Interviewer: Which surface does the binder cover? The target is a bacterial heme-binding protein: MITVVDDGGQLIYLERSDGAASGMVDASIKKAKSAALYGFSTKALEQQIVQGHPGFQNLPDILPIEGGVPVVINGQLAGAVGVAGGASVDDGAFAEKIAAALKTGN

The starting nanobody, numbered sequentially along its chain, is: QVQLQESGGGLVQPGGSLRLSCAASGSDISRDPAGWYRQVPGKERELVATINSLGRTFFADSARGRFTISRGNAKNTVYLQMNNLKPEDTAVYYCWSYSIEESEEFTWGQGTQVTVSS

Modelled complex:
Amino acid sequence: MITVVDDGGQLIYLERSDGAASGMVDASIKKAKSAALYGFSTKALEQQIVQGHPGFQNLPDILPIEGGVPVVINGQLAGAVGVAGGASVDDGAFAEKIAAALKTGN
Amino acid sequence: QVQLQESGGGLVQPGGSLRLSCAASGSDISRDPAGWYRQVPGKERELVATINSLGRTFFADSARGRFTISRGNAKNTVYLQMNNLKPEDTAVYYCWSYSIEESEEFTWGQGTQVTVSS
Repeated sequence: MITVVDDGGQLIYLERSDGAASGMVDASIKKAKSAALYGFSTKALEQQIVQGHPGFQNLPDILPIEGGVPVVINGQLAGAVGVAGGASVDDGAFAEKIAAALKTGN
Repeated sequence: QVQLQESGGGLVQPGGSLRLSCAASGSDISRDPAGWYRQVPGKERELVATINSLGRTFFADSARGRFTISRGNAKNTVYLQMNNLKPEDTAVYYCWSYSIEESEEFTWGQGTQVTVSS
């Protein structure tokens, strides 16, 4: 499940995997929106929460699970990618690849 | 590497105001997400405010309407303006920033004490 949003968290692109549950669609959208609204990866956010900063969970429109990655072009936030449906580390790695490709215009 | 230094804390009466500063050095944080976190003695740590690279802000419910977060004219400073302060706001306030392109990690300051009491 792949979601791409703009810098305001608005949907640009959604790609649904075969058999993806609506919960995975929601997760992918929320991961993308989290990264877009705040500008940090959901992996870094998850790490802050487990490292003793649980207050980050109180940010609106947030899903602090690895898989959301901001897209930064010329030092400026341009949007974000959210990936859900696999293990979090695999989702995060895939999201990073997509974000890198969007950065370069591929 | 970015380093963050807070200042502007102190003792203030209830209803008063303080402006905290978070000065960055070693790297430009003007396009990085940043924010403020506080530790009330004996209680859980609390996220107070964030500002993203586009200037969009978010606040904890306890701070909404009373606090403002902004970036300074010099671009490498983040401010927390705290108005109508209450004893419950007594805490050590830490600033943080997130390196959006370089390390992709959070950096934290050392903290500045704010005390609100009669």

Designer: It covers a patch of loops, helices and strands, from the target's Tyr38, Phe40 and Phe56 across to Val72 and Leu77. All structures and outcomes here are computed, not measured.

Interviewer: Do P33L, T50I and L54F together affect binding?

Designer: They seem to: predicted binding weakens greatly. The binder's Pro33 originally rests on target Gly39, Thr50 grazes Tyr38 and Leu59, and Leu54 meets Asp7, Gln76 and Leu77. The variant has no reliable docked structure, and no single mutation can be blamed.

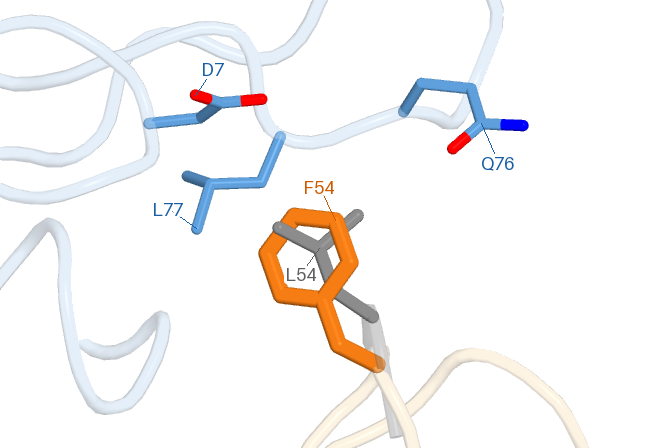
L54F beside target Asp7, Gln76 and Leu77, with the old side chain gray, the new orange and the target blue. These views use one predicted model apiece and draw its polar contacts as dashes; the discussion ignores those that don't recur across predictions.

Interviewer: Would R56L be worth keeping?

Designer: No, predicted binding declines. Arg56, in the binder's CDR2, brushes target Asp7 and Gly8. Leucine finds no lasting contact, and binder Leu54 loses Gln76.

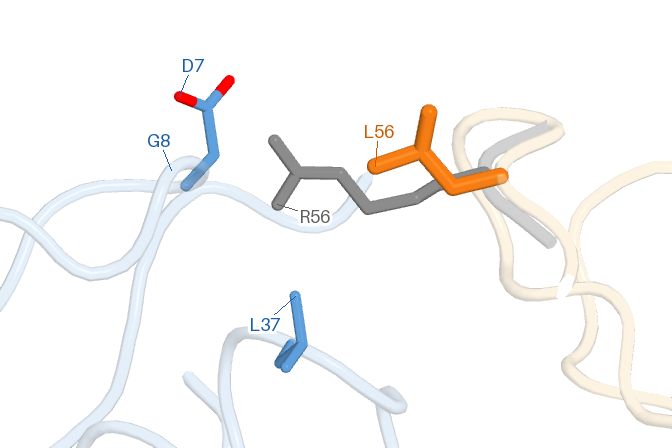
R56L near target Asp7, Gly8 and Leu37.

Interviewer: Does R56E help or harm?

Designer: It harms modelled binding. Glutamate also makes no stable contact, and Leu54 again leaves target Gln76. Repulsion from Asp7 is conceivable, but wouldn't explain leucine's result.

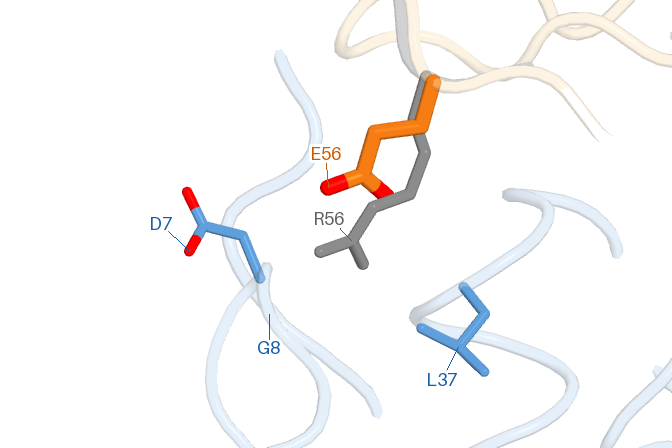
R56E near target Asp7, Gly8 and Leu37.

Interviewer: Sort T50V with S53F and L54Y: stronger, weaker or unchanged?

Designer: Weaker, by prediction. Val50 settles against target Leu59, Phe53 covers Gln76 and Leu77, and Tyr54 hydrogen-bonds to Asp7. However, binder Tyr37 loses packing against Gly55, and Asn52 against Tyr38. The added bulk may shift the fit.

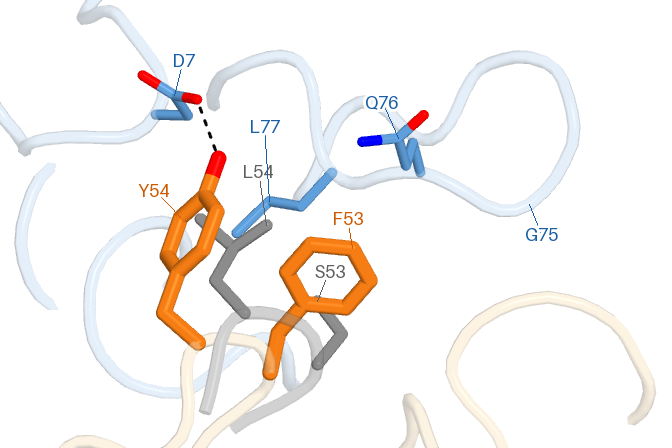
L54Y and S53F beside target Asp7, Gln76 and Leu77.

Interviewer: Do I100E, S103T and E104Q in CDR3 change binding?

Designer: Apparently: predicted binding improves, making this the current lead. Binder position 100 trades target Gly39 for Pro70 while keeping Val72, and Glu101 gains a hydrogen bond to Asn74's backbone. Position 103 stays clear of the target. Neutral Gln104 removes a negative charge near target Glu96, plausibly easing repulsion, though the three share the credit.

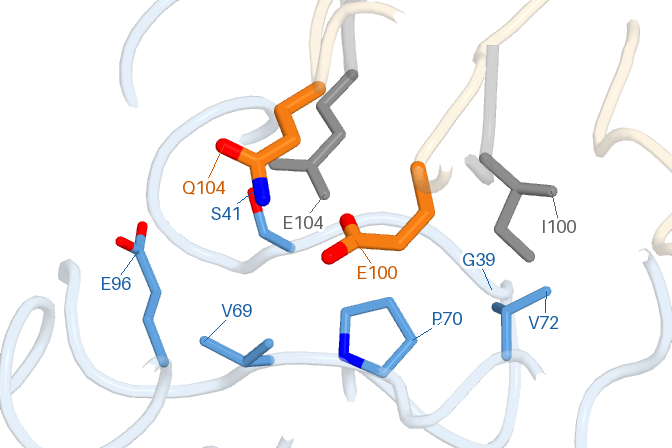
I100E and E104Q near target Pro70, Val72 and Glu96.

Interviewer: Would E100Y be worth adopting?

Designer: No, computed binding falls. Tyrosine keeps target Pro70 and Val72 and hydrogen-bonds to Gly39's backbone. But binder Glu101 loses Val72 and its backbone bonds to Asn74 and Gly75, suggesting the ring displaces its neighbor.

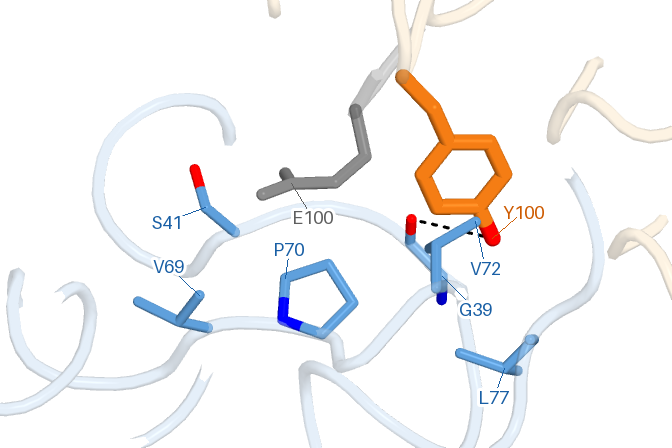
E100Y beside target Gly39, Pro70 and Val72.

Interviewer: Plainly, does F58Y help or harm?

Designer: It helps predicted binding and joins the current lead. The CDR2 phenylalanine lies against target Pro60, while tyrosine reaches Leu59 too. The ring may sit more snugly; no new hydrogen bond explains the gain.

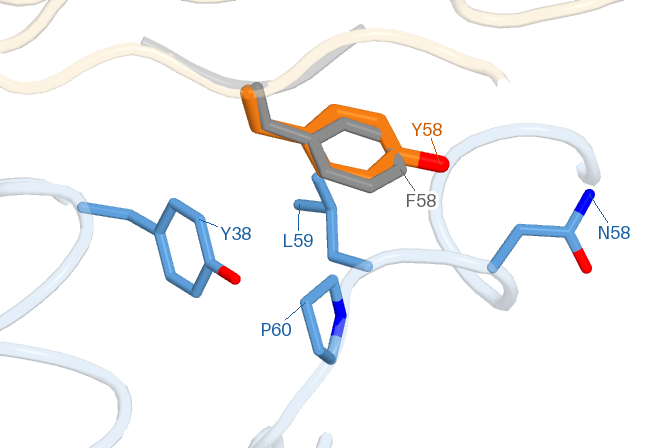
F58Y beside target Leu59 and Pro60.

Interviewer: Which bin for F106V: stronger, weaker or unchanged?

Designer: Much weaker in the prediction. The binder's Phe106 spans target Phe40, Ala44, Gln48 and Phe56. Valine reaches only Gln48, probably leaving a hydrophobic gap.

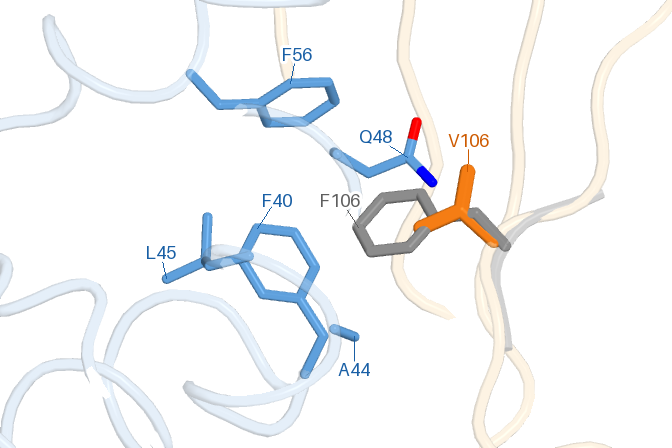
F106V among target Phe40, Ala44, Gln48 and Phe56.

Interviewer: Tell me whether P33H affects binding.

Designer: It seems to: modelled binding drops sharply. The CDR1 proline fits against target Gly39. Histidine instead touches Tyr38 and Phe40 and bonds to Tyr38's backbone, while binder Trp96 loses Phe40. The larger ring may intrude on that aromatic packing.

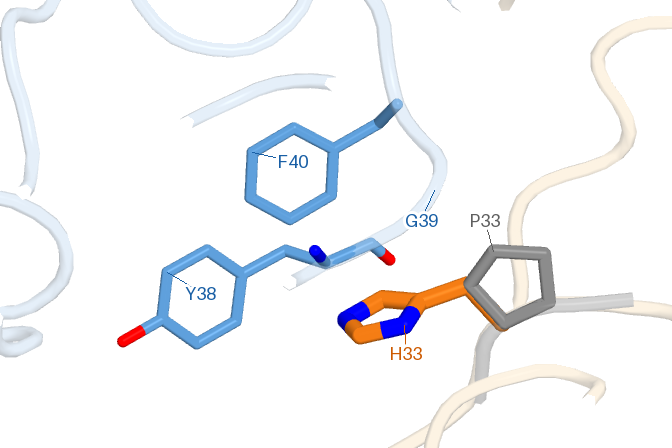
P33H beside target Tyr38, Gly39 and Phe40.

Interviewer: Is R56S worth keeping?

Designer: Not especially; predicted binding barely changes. In the current lead, Arg56 hydrogen-bonds to target Asp7's backbone, and serine has no persistent contact. That bond looks dispensable. Contacts don't explain why leucine and glutamate fare worse, though those come from the starting design.

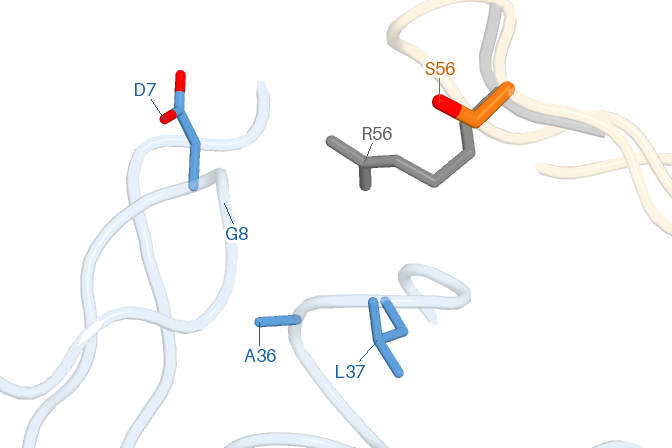
R56S near target Asp7 and Gly8.

Interviewer: Does W96L help or harm?

Designer: It harms predicted binding severely. The CDR3 tryptophan bridges target Phe40 and Phe56, whereas leucine keeps only Phe56. The binder's framework contacts shift too, with Arg45 losing its bond to Gly52's backbone.

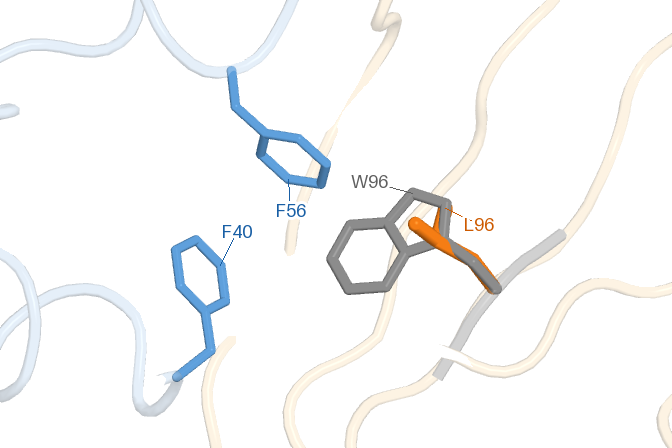
W96L beside target Phe40 and Phe56.

Interviewer: Stronger, weaker or unchanged with Y58E?

Designer: Predicted weaker. Glutamate retains target Pro60 but exchanges Leu59 for Tyr38. A charged chain probably suits this nonpolar patch less than a ring does.

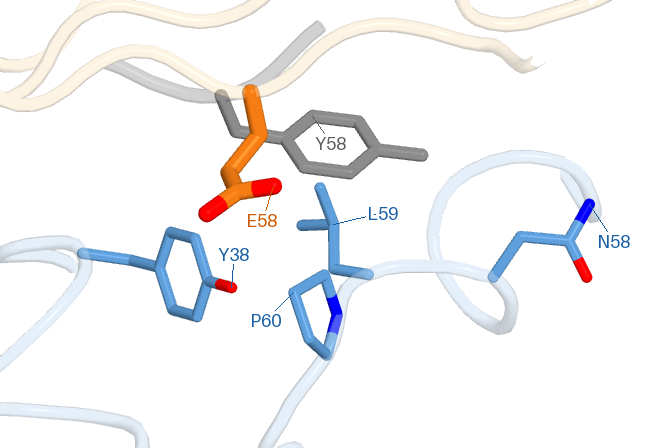
Y58E beside target Tyr38, Leu59 and Pro60.

Interviewer: Does Y98L affect binding?

Designer: It appears to: computed binding is far weaker. The binder's Tyr98 lies across target Gly39, Phe40 and Ala44 and hydrogen-bonds to Ser41's backbone. Leucine, shorter and unable to make that bond, keeps only Phe40.

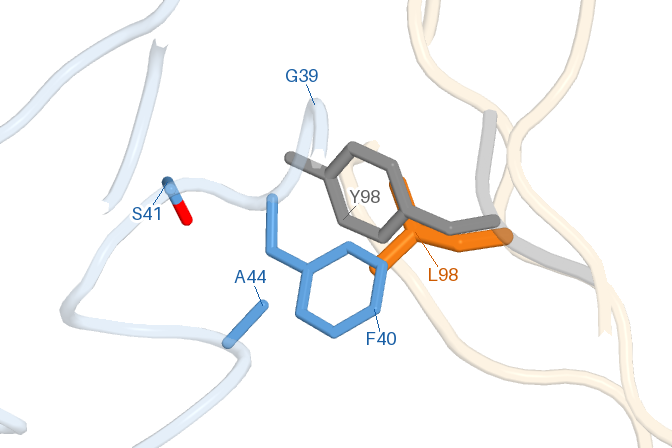
Y98L beside target Gly39, Phe40, Ser41 and Ala44.

Interviewer: Would Y58K, Y98R and E101Q be worth adopting together?

Designer: No, predicted binding declines steeply. They replace both binder tyrosines with long, positive side chains and neutralize Glu101, which contacts target Val72 and Gly75. No dependable binding arrangement emerges, so their individual effects are unclear.

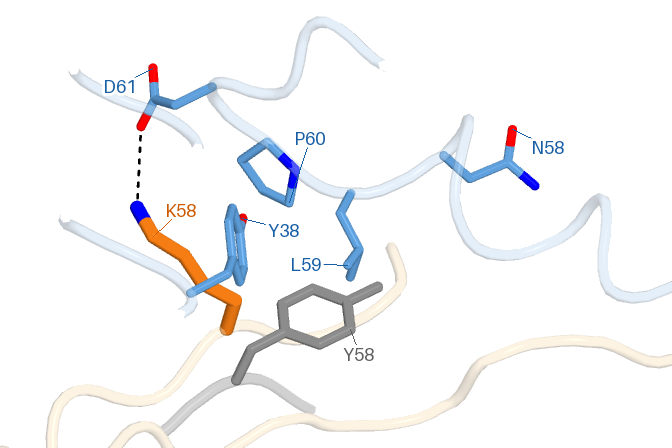
Y58K near target Tyr38, Leu59 and Pro60.

Interviewer: Does Y98M help or harm?

Designer: It greatly harms modelled binding. Methionine holds only target Phe40, and binder Glu100 slips off Pro70. A flexible hydrophobic chain apparently can't replace tyrosine's flat ring and hydroxyl.

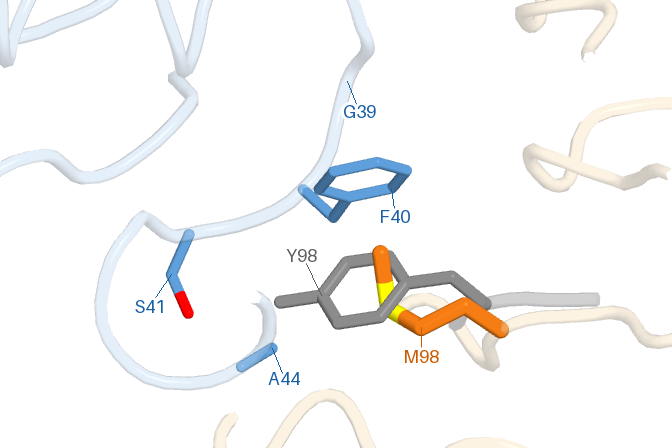
Y98M beside target Gly39, Phe40, Ser41 and Ala44.

Interviewer: Sort E100Y, now with binder Tyr58 present: stronger, weaker or unchanged?

Designer: Weaker again, by prediction. Tyrosine adds target Val69 to Pro70 and Val72, and binder Glu101 gains a salt bridge with Lys103. Yet Glu101 again loses its bond to Gly75's backbone, which may matter more.

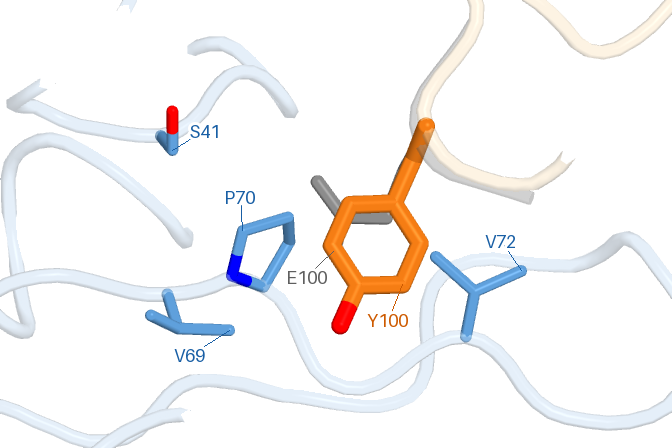
E100Y beside target Val69, Pro70 and Val72.

Interviewer: Does Y98H alter binding?

Designer: It seems to: predicted binding weakens greatly. Histidine is aromatic and polar, yet it too contacts only target Phe40. Tyrosine's reach to Gly39, Ser41 and Ala44 appears to be what counts.

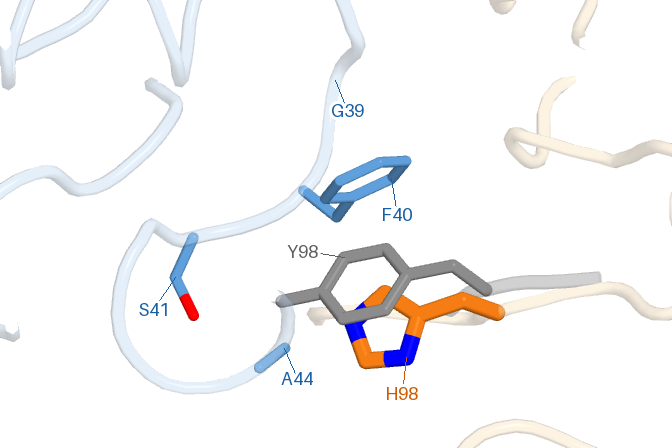
Y98H beside target Gly39, Phe40, Ser41 and Ala44.

Interviewer: Would you keep W96M?

Designer: No, expected binding falls sharply. Like leucine, methionine keeps target Phe56 but loses Phe40, and binder Arg45 lets go of Gly52. Spanning both phenylalanines seems to require tryptophan's breadth.

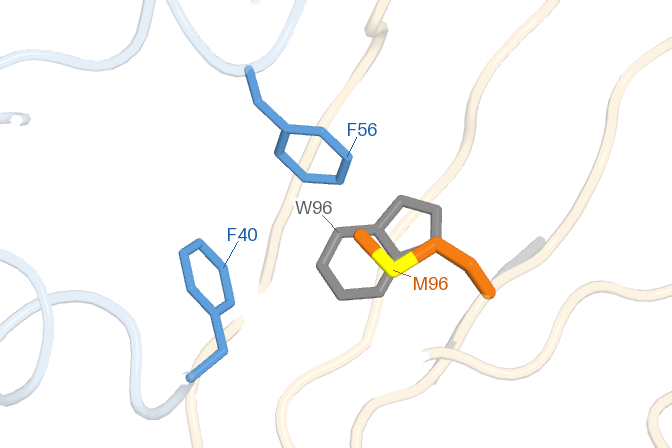
W96M beside target Phe40 and Phe56.

Interviewer: Does S53G help or harm?

Designer: It helps predicted binding and becomes the current lead. The CDR2 serine grazes target Leu77, and glycine only skims Gln76. Nearby, binder Leu54 gains Gln76 and Leu77, and Arg56 gains Leu37, although Leu47 loses Gly55. Glycine's small size and flexibility may let the loop settle closer.

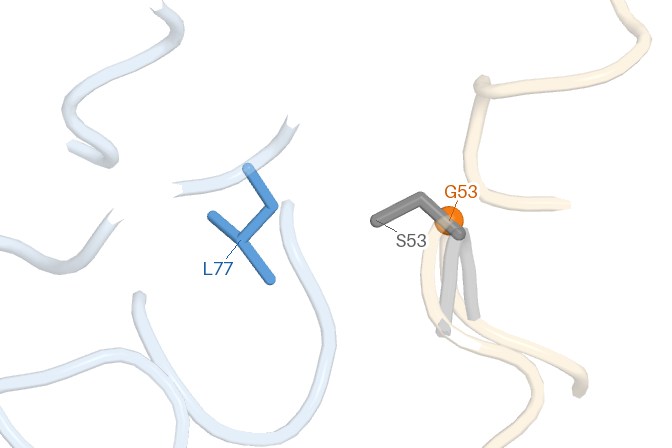
S53G near target Leu77.

Interviewer: Which design is best overall?

Designer: That one, carrying S53G, F58Y, I100E, S103T and E104Q. It is predicted to bind far better than the start, with a confidently modelled interface. Its sequence is: QVQLQESGGGLVQPGGSLRLSCAASGSDISRDPAGWYRQVPGKERELVATINGLGRTYFADSARGRFTISRGNAKNTVYLQMNNLKPEDTAVYYCWSYSEEETQEFTWGQGTQVTVSS

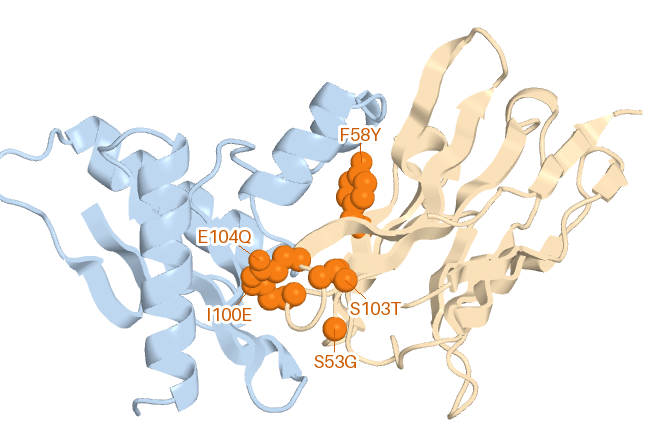
The final complex, with the target pale blue, the binder pale orange and mutated side chains as orange spheres.

Interviewer: What does this target want from a binder?

Designer: The predictions favor large aromatics around the target's Phe40 and Phe56: tryptophan at binder position 96, phenylalanine at 106, and tyrosine at 98, which also bonds to Ser41's backbone. The binder's framework residues Tyr37, Leu47 and Trp108 surround Phe56 as well.

At the edges, they favor compact proline at binder position 33, glycine at 53, and tyrosine at 58 against target Leu59 and Pro60. Glutamate at 100 with neutral glutamine at 104 also does well, although Glu100 itself lies near the target's like-charged Glu96.

They argue against shrinking the central aromatics, against histidine at binder position 33, and against tyrosine at 100, glutamate at 58, or leucine or glutamate at 56. Added contacts at the rim often fail to pay when they disturb existing ones.